Side-chain preferences of a minibinder against ribosome-binding factor A

A leucine on one helix of ribosome-binding factor A, from Pseudomonadota, offers a greasy foothold beside a strand and a mixture of charged side chains. The site continues across the neighboring sheet to the protein's C-terminal helix, and a three-helix minibinder of 64 residues is modeled against it. All structures and binding effects described here are predicted by computation, and none is a laboratory measurement.

Target sequence: MKRPVKRAFPRARRIEAAIRDSVASMVLKGELKDPRLKQIVISGVEVSRDLQVATIYFIVLGERDQGVLAEQRKALGHAAGYIQRRLAHELELRRAPELRFLVDESFEQGSRIDELLRNL

Starting binder: QESLRLIKKILATMVAIAVRHKLTADEFKKLYENFVKKYEPYFSEEELKKMKKAFKKIKEYLFQ

A model of the two together, with the target as the first chain:
Amino acid sequence: MKRPVKRAFPRARRIEAAIRDSVASMVLKGELKDPRLKQIVISGVEVSRDLQVATIYFIVLGERDQGVLAEQRKALGHAAGYIQRRLAHELELRRAPELRFLVDESFEQGSRIDELLRNL
Amino acid sequence: QESLRLIKKILATMVAIAVRHKLTADEFKKLYENFVKKYEPYFSEEELKKMKKAFKKIKEYLFQ
Repeated sequence: MKRPVKRAFPRARRIEAAIRDSVASMVLKGELKDPRLKQIVISGVEVSRDLQVATIYFIVLGERDQGVLAEQRKALGHAAGYIQRRLAHELELRRAPELRFLVDESFEQGSRIDELLRNL
Repeated sequence: QESLRLIKKILATMVAIAVRHKLTADEFKKLYENFVKKYEPYFSEEELKKMKKAFKKIKEYLFQ
């Protein structure tokens, strides 16, 4: 009857979207309590092929300041254990990947997002 | 004004995702619908209308 479908979506891509949506939700709901994280927005996640490392990309709303950005990366690093535990629970993973945080350079300025949203 | 900040942040998150992943207009609309479903209990009908208006403007800007 049915031809076996040998192809499946890559597991890494499904995990990337799930992690992205979960972390974005944590940020949007204010569940990361550090005030340095109030202006960040999660834009994406890349997971290594062996699923052991997840790189979480973020942007900053408003004007970019290198000193503030360094503090934001530090705050995300401090929150990493909490985020990792939440991900393991929400996604039913035996072992959540190690988390890395990088600024998303593909969207040059958070101020362009602010400009698009100015007239709310 | 806390609700307006949340609306802005939700929309900003959607735009950031759409740009990074080069979403199509249909994928962007689906992303919006998923966010609205998750957050609509936190908003009045007036706030949801404002968010929908903003979404339409953003979609036009991104996919024109």

The binder's first helix supplies most of the starting interface, while its second reaches target L28 and K29 and its third reaches target L116 and L120. Each variant is built on the running best, initially the starting design, and compared with it. Substitutions always refer to the binder.

The first variant combines I17T and H21E in the first helix, where I17 rests against target R20 and S43, and H21 only grazes target R20, S43 and G44. Per the model, binding moves downward. E21 forms a salt bridge with target R20, but T17 loses target S43 and binder K9 slips off target L28. The new charge pair may not repay the lost packing.

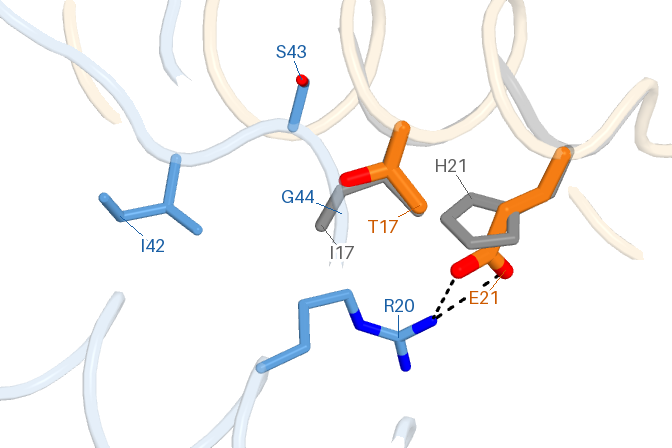
I17T and H21E near target R20, S43 and G44, with old side chains gray, new ones orange and target residues blue. These views use one predicted model apiece and draw its polar contacts as dashes; the text counts only contacts that most of the models share.

K9P and L11F also alter the first helix. K9 lies against target L28 and hydrogen-bonds to the backbone of target K38, while L11 meets target L117 and L120. For this pair, the model expects binding to fall. P9 keeps the leucine contact without the hydrogen bond, and F11 only brushes target I113 and L117. Proline, lacking an amide hydrogen, may also disturb the helix.

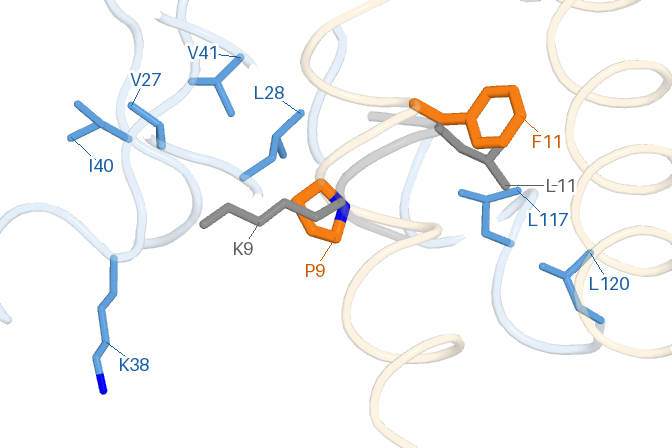
K9P and L11F with target L28, K38, L117 and L120.

I17T next appears with Y39T, replacing a second-helix tyrosine that covers target L28 and K29. This form is predicted to perform far worse than the running best. T17 again loses target S43, and T39 makes no lasting target contact. Since the drop exceeds that of the earlier I17T variant, the tyrosine's broad ring probably matters.

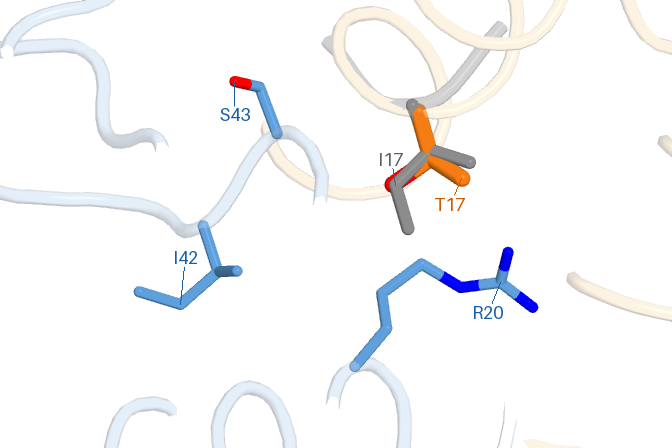
I17T beside target R20, I42 and S43.

H21E is then paired with K38D, whose original lysine, in the second helix, skims target D21 and S25. Placed in the running best, they leave predicted binding about where it was. E21 now pairs with target R13, and D38 has no stable partner. Both positions appear peripheral enough to tolerate an acid.

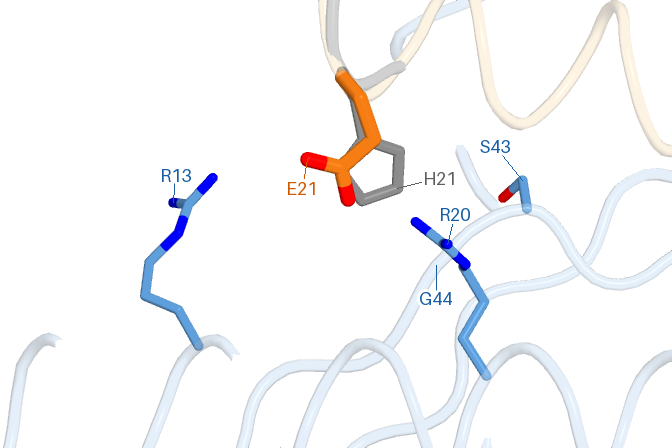
H21E with target R13, R20, S43 and G44.

I17D and Y61D replace the isoleucine on target R20 and S43 and a third-helix tyrosine on target L116. Applied to this binder, they are predicted to be highly detrimental. D17 makes a salt bridge with target R20 but leaves target S43, and D61 scarcely reaches target R112 and L116. Short, charged side chains seem poor replacements for these nonpolar surfaces, even near arginines.

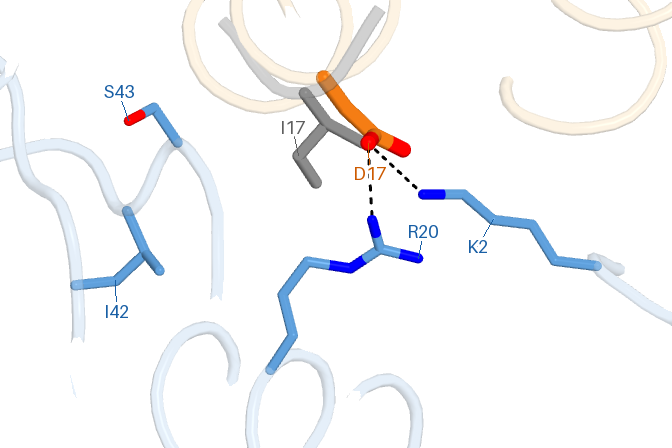
I17D near target R20, I42 and S43.

I17E and R20N alter that isoleucine and binder R20, which lies over target S43, Y57 and D104 and forms salt bridges with target E46 and D104. Modeling suggests that the binder loses much affinity. E17 hardly touches target R20, and N20 makes only a hydrogen bond to the backbone of target S43. Coverage of the sheet and charge pairing disappear together, and either could contribute.

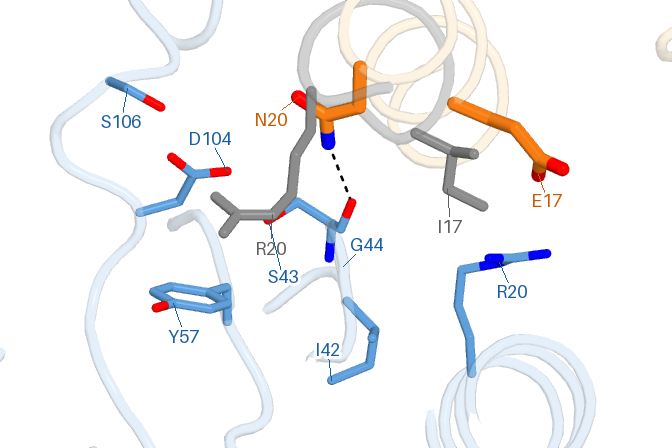
R20N and I17E with target R20, S43, Y57 and D104.

T13N and F35I change a first-helix contact with target V41 and a second-helix contact with target L28. Per the model, binding shifts downward. N13 stays on target V41 and adds a hydrogen bond to the backbone of target I42, whereas I35 loses touch with the target. The extra bond is apparently insufficient to offset the pair's costs.

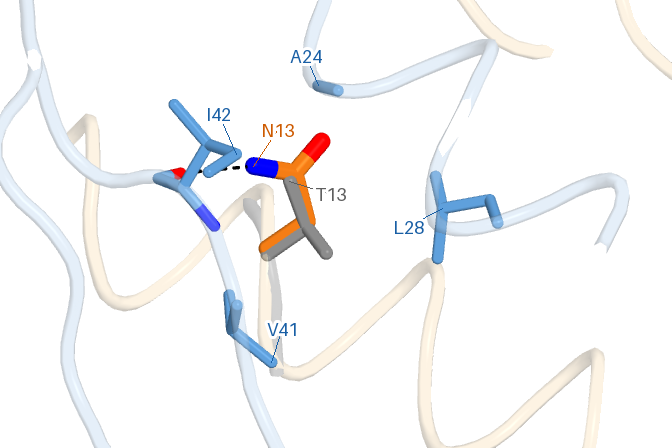
T13N among target A24, L28, V41 and I42.

In the third helix, I58R and Y61N replace a glancing contact with target L117 and the ring on target L116. The model expects binding to fall sharply. It finds no reliable placement for this binder, so new contacts cannot be assigned. Polar replacements plausibly suit this leucine-rich surface poorly.

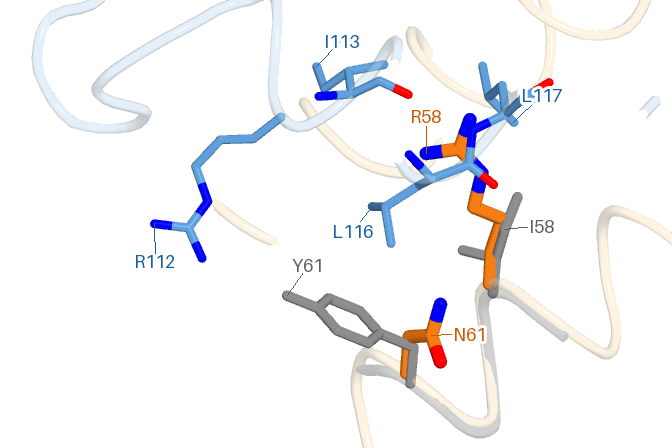
Y61N and I58R laid onto the earlier design's pose, near target R112, L116 and L117.

F35I returns with A54G, removing the ring at target L28 and a third-helix methyl group at target L120. This form is predicted to perform on a par with the running best. I35 again lacks steady contact and G54 barely reaches target L117 and L120, while binder K8 gains hydrogen bonds to the backbone of target L117 and R118. Unless those bonds mask a loss, F35 is dispensable, which points toward T13N as the earlier liability.

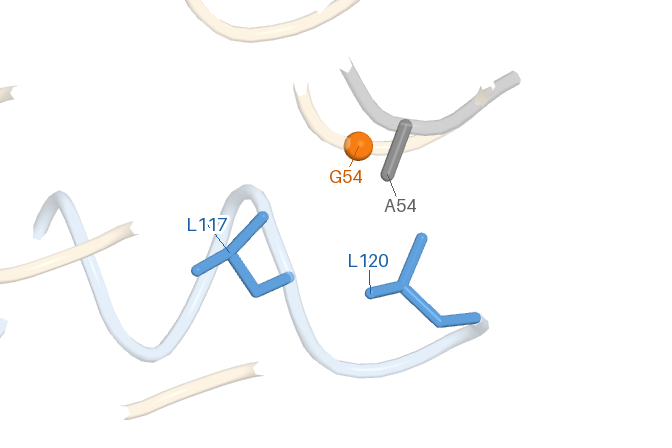
A54G beside target L117 and L120.

K9V and R20K replace the lysine at target L28 and K38 and the arginine paired with target E46 and D104. In the running best, they shift predicted binding very unfavorably. V9 retains target L28 but cannot make the side-chain hydrogen bond. K20 lies on target S43, G44 and Y57 without either salt bridge, suggesting that positive charge alone does not reproduce arginine's flat guanidinium group.

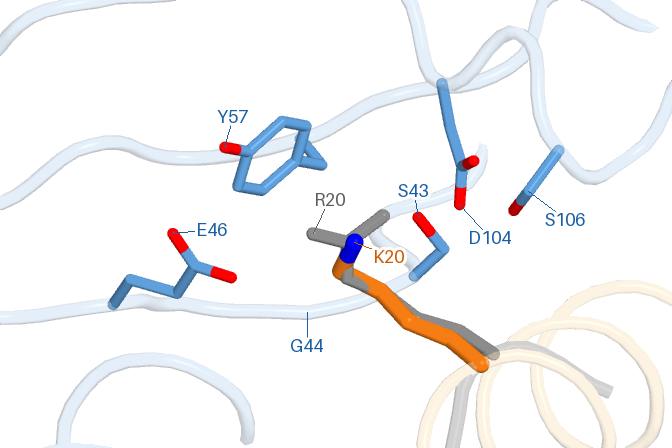
R20K with target S43, G44, E46, Y57 and D104.

R20Y and H21E replace the same salt-bridging arginine and the histidine at the fringe of target R20, S43 and G44. Together they are predicted to be beneficial, and this variant becomes the running best. Y20 covers target S43, G44 and Y57 and both contacts and hydrogen-bonds with target R3, while E21 pairs with target R20. Binder K9 loses target L28. A broad ring over the sheet can apparently stand in for the arginine's salt bridges, although its contribution is not separated from that of E21.

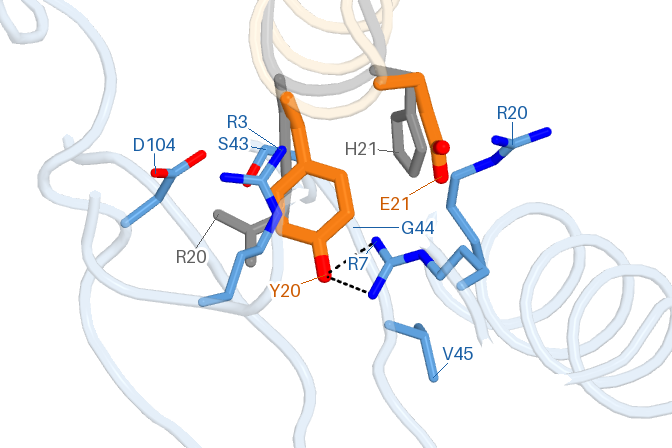
R20Y and H21E near target R3, R20, S43 and G44.

On this background, L4Y and Y39E change a first-helix leucine touching target L120 and the tyrosine over target L28 and K29. Modeling suggests a large loss of affinity. Neither new residue holds a target contact, even though glutamate could in principle pair with target K29. As with Y39T, uncovering this patch is a likely cost.

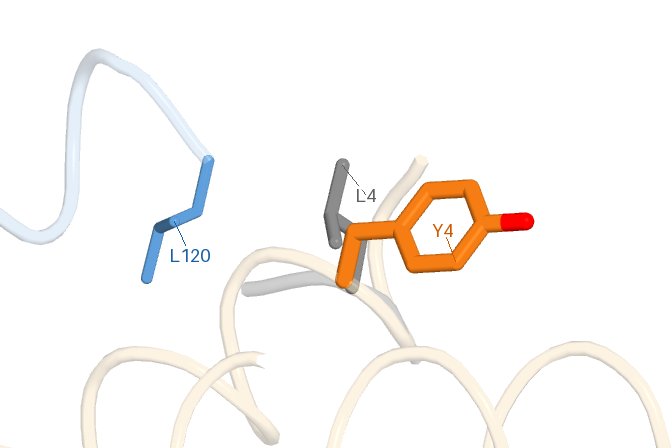
L4Y beside target L120.

I10K and L31Q replace a first-helix isoleucine on target L28 and a second-helix leucine with no lasting target contact. Per the model, binding moves steeply downward. K10 still touches target L28 and Q31 remains apart, but binder Y39 loses target L28 and K29, and binder Y20 no longer rests on target R3. These polar substitutions may disturb the packing that positions the binder's helices.

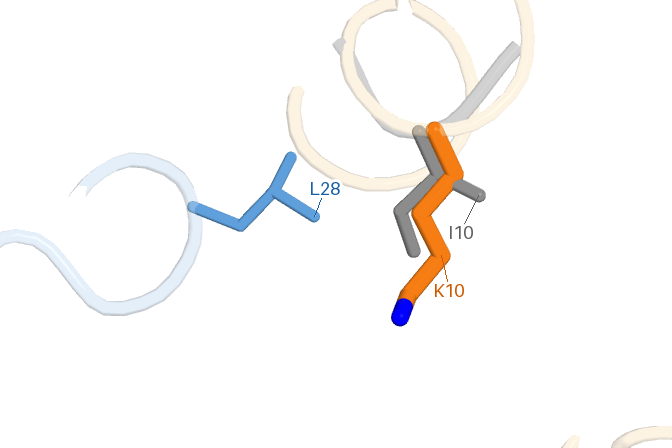
I10K beside target L28.

V15Q and I17L act on the first helix, where V15 now meets target I113 and I17 still meets target R20 and S43. The model expects binding to fall substantially. Q15 moves to target F107, and L17 keeps only target R20. Like every other replacement at position 17, leucine misses target S43, so isoleucine's shape may matter as well as its hydrophobicity. The polar Q15 may share the blame.

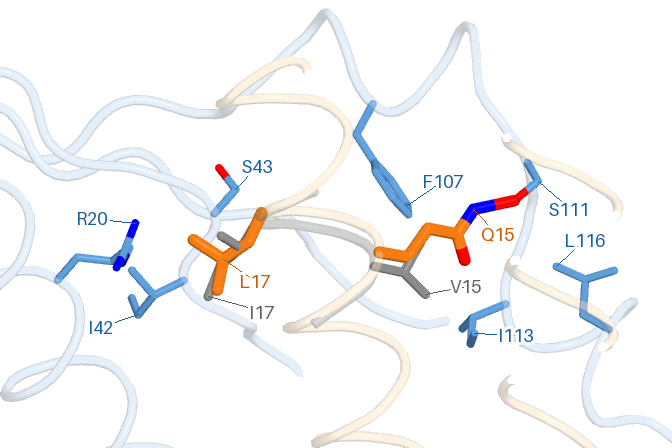
I17L and V15Q with target R20, S43, F107 and I113.

L11A and Y61F trim the side chains touching target L117 and L116, respectively. This form is predicted to perform about as well as the running best, which stays unchanged. A11 still reaches target L117, and F61 lies against target R112 and L116. Set beside the aspartate and asparagine variants, this suggests that position 61 needs its ring more than its hydroxyl.

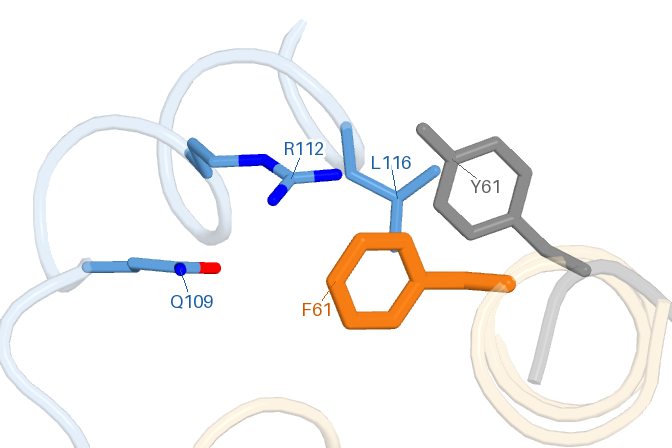
Y61F near target Q109, R112 and L116.

F35Y and A54K replace a phenylalanine that now only skirts target L28 and the alanine on target L120. Placed in the running best, they shift predicted binding favorably, and both are carried forward. Y35 lightly touches target D21, A24 and L28, and K54 has no steady contact, so the substituted residues do not themselves explain the gain. A small repositioning may contribute: binder K8 hydrogen-bonds to the backbone of target L120, and binder V15 trades target I113 for L116 and L117, although binder L11 leaves target L117.

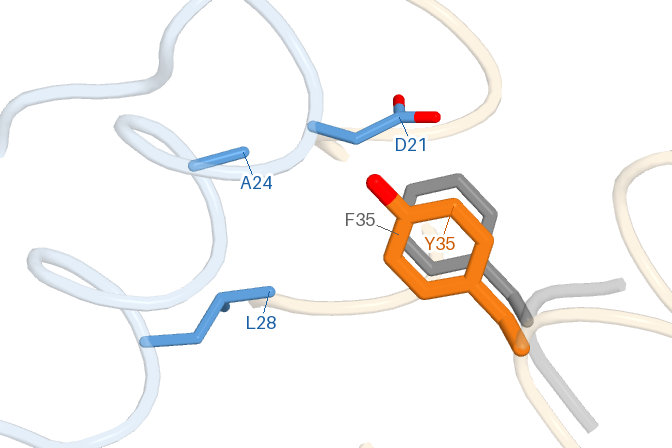
F35Y near target D21, A24 and L28.

I7K and A12L alter first-helix positions, the former without lasting target contact and the latter against target L61. Applied to this binder, they are predicted to be detrimental. K7 remains unengaged, while L12 reaches target L61, L117 and L120. However, binder K8 loses its hydrogen bond to target L120, binder V15 leaves target L117, and binder V19 leaves target I113. The larger leucine may crowd its neighbors out of place.

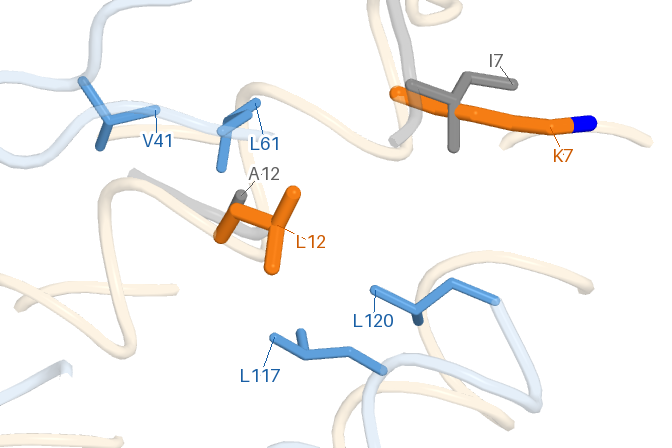
A12L and I7K with target V41, L61, L117 and L120.

The best design overall carries R20Y, H21E, F35Y and A54K. It has a confidently modeled interface and is predicted to bind far better than the start.

Final binder: QESLRLIKKILATMVAIAVYEKLTADEFKKLYENYVKKYEPYFSEEELKKMKKKFKKIKEYLFQ

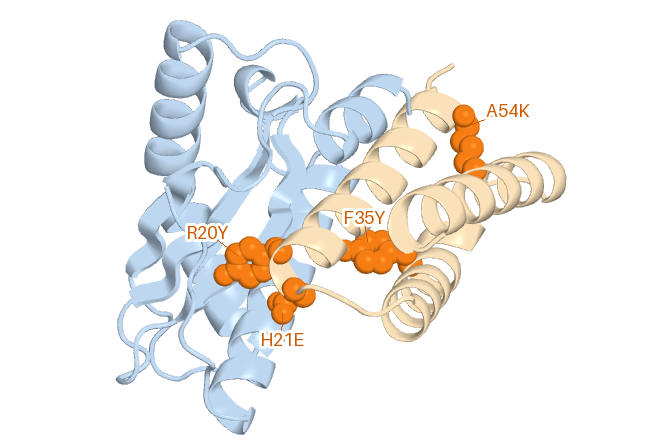
The final complex, with the target pale blue, the binder pale orange and side chains that differ from the start as orange spheres.

Because substitutions come in pairs, preferences at individual positions remain inferences. Around target L28, the predictions favor nonpolar binder L6 and I10, with the ring of Y39 extending to target K29 and K9 donating a hydrogen bond to the backbone of target K38. Along the sheet they favor compact binder A12, T13 and A16, isoleucine at position 17, and tyrosine at 20 over target S43, G44 and Y57, accompanied by E21 facing target R20. Target F107 and the C-terminal helix call for hydrophobic binder V15, V19, I58 and L62, an aromatic ring at 61, and K8 reaching the backbone of target L120. Binder positions 35, 38 and 54 appear more permissive.

The predictions disfavor proline within the first helix, extra bulk at binder position 12, and polar replacements for its nonpolar contacts or for the rings at 39 and 61. On this target, an added salt bridge or hydrogen bond is generally not expected to compensate for lost, well-fitted packing.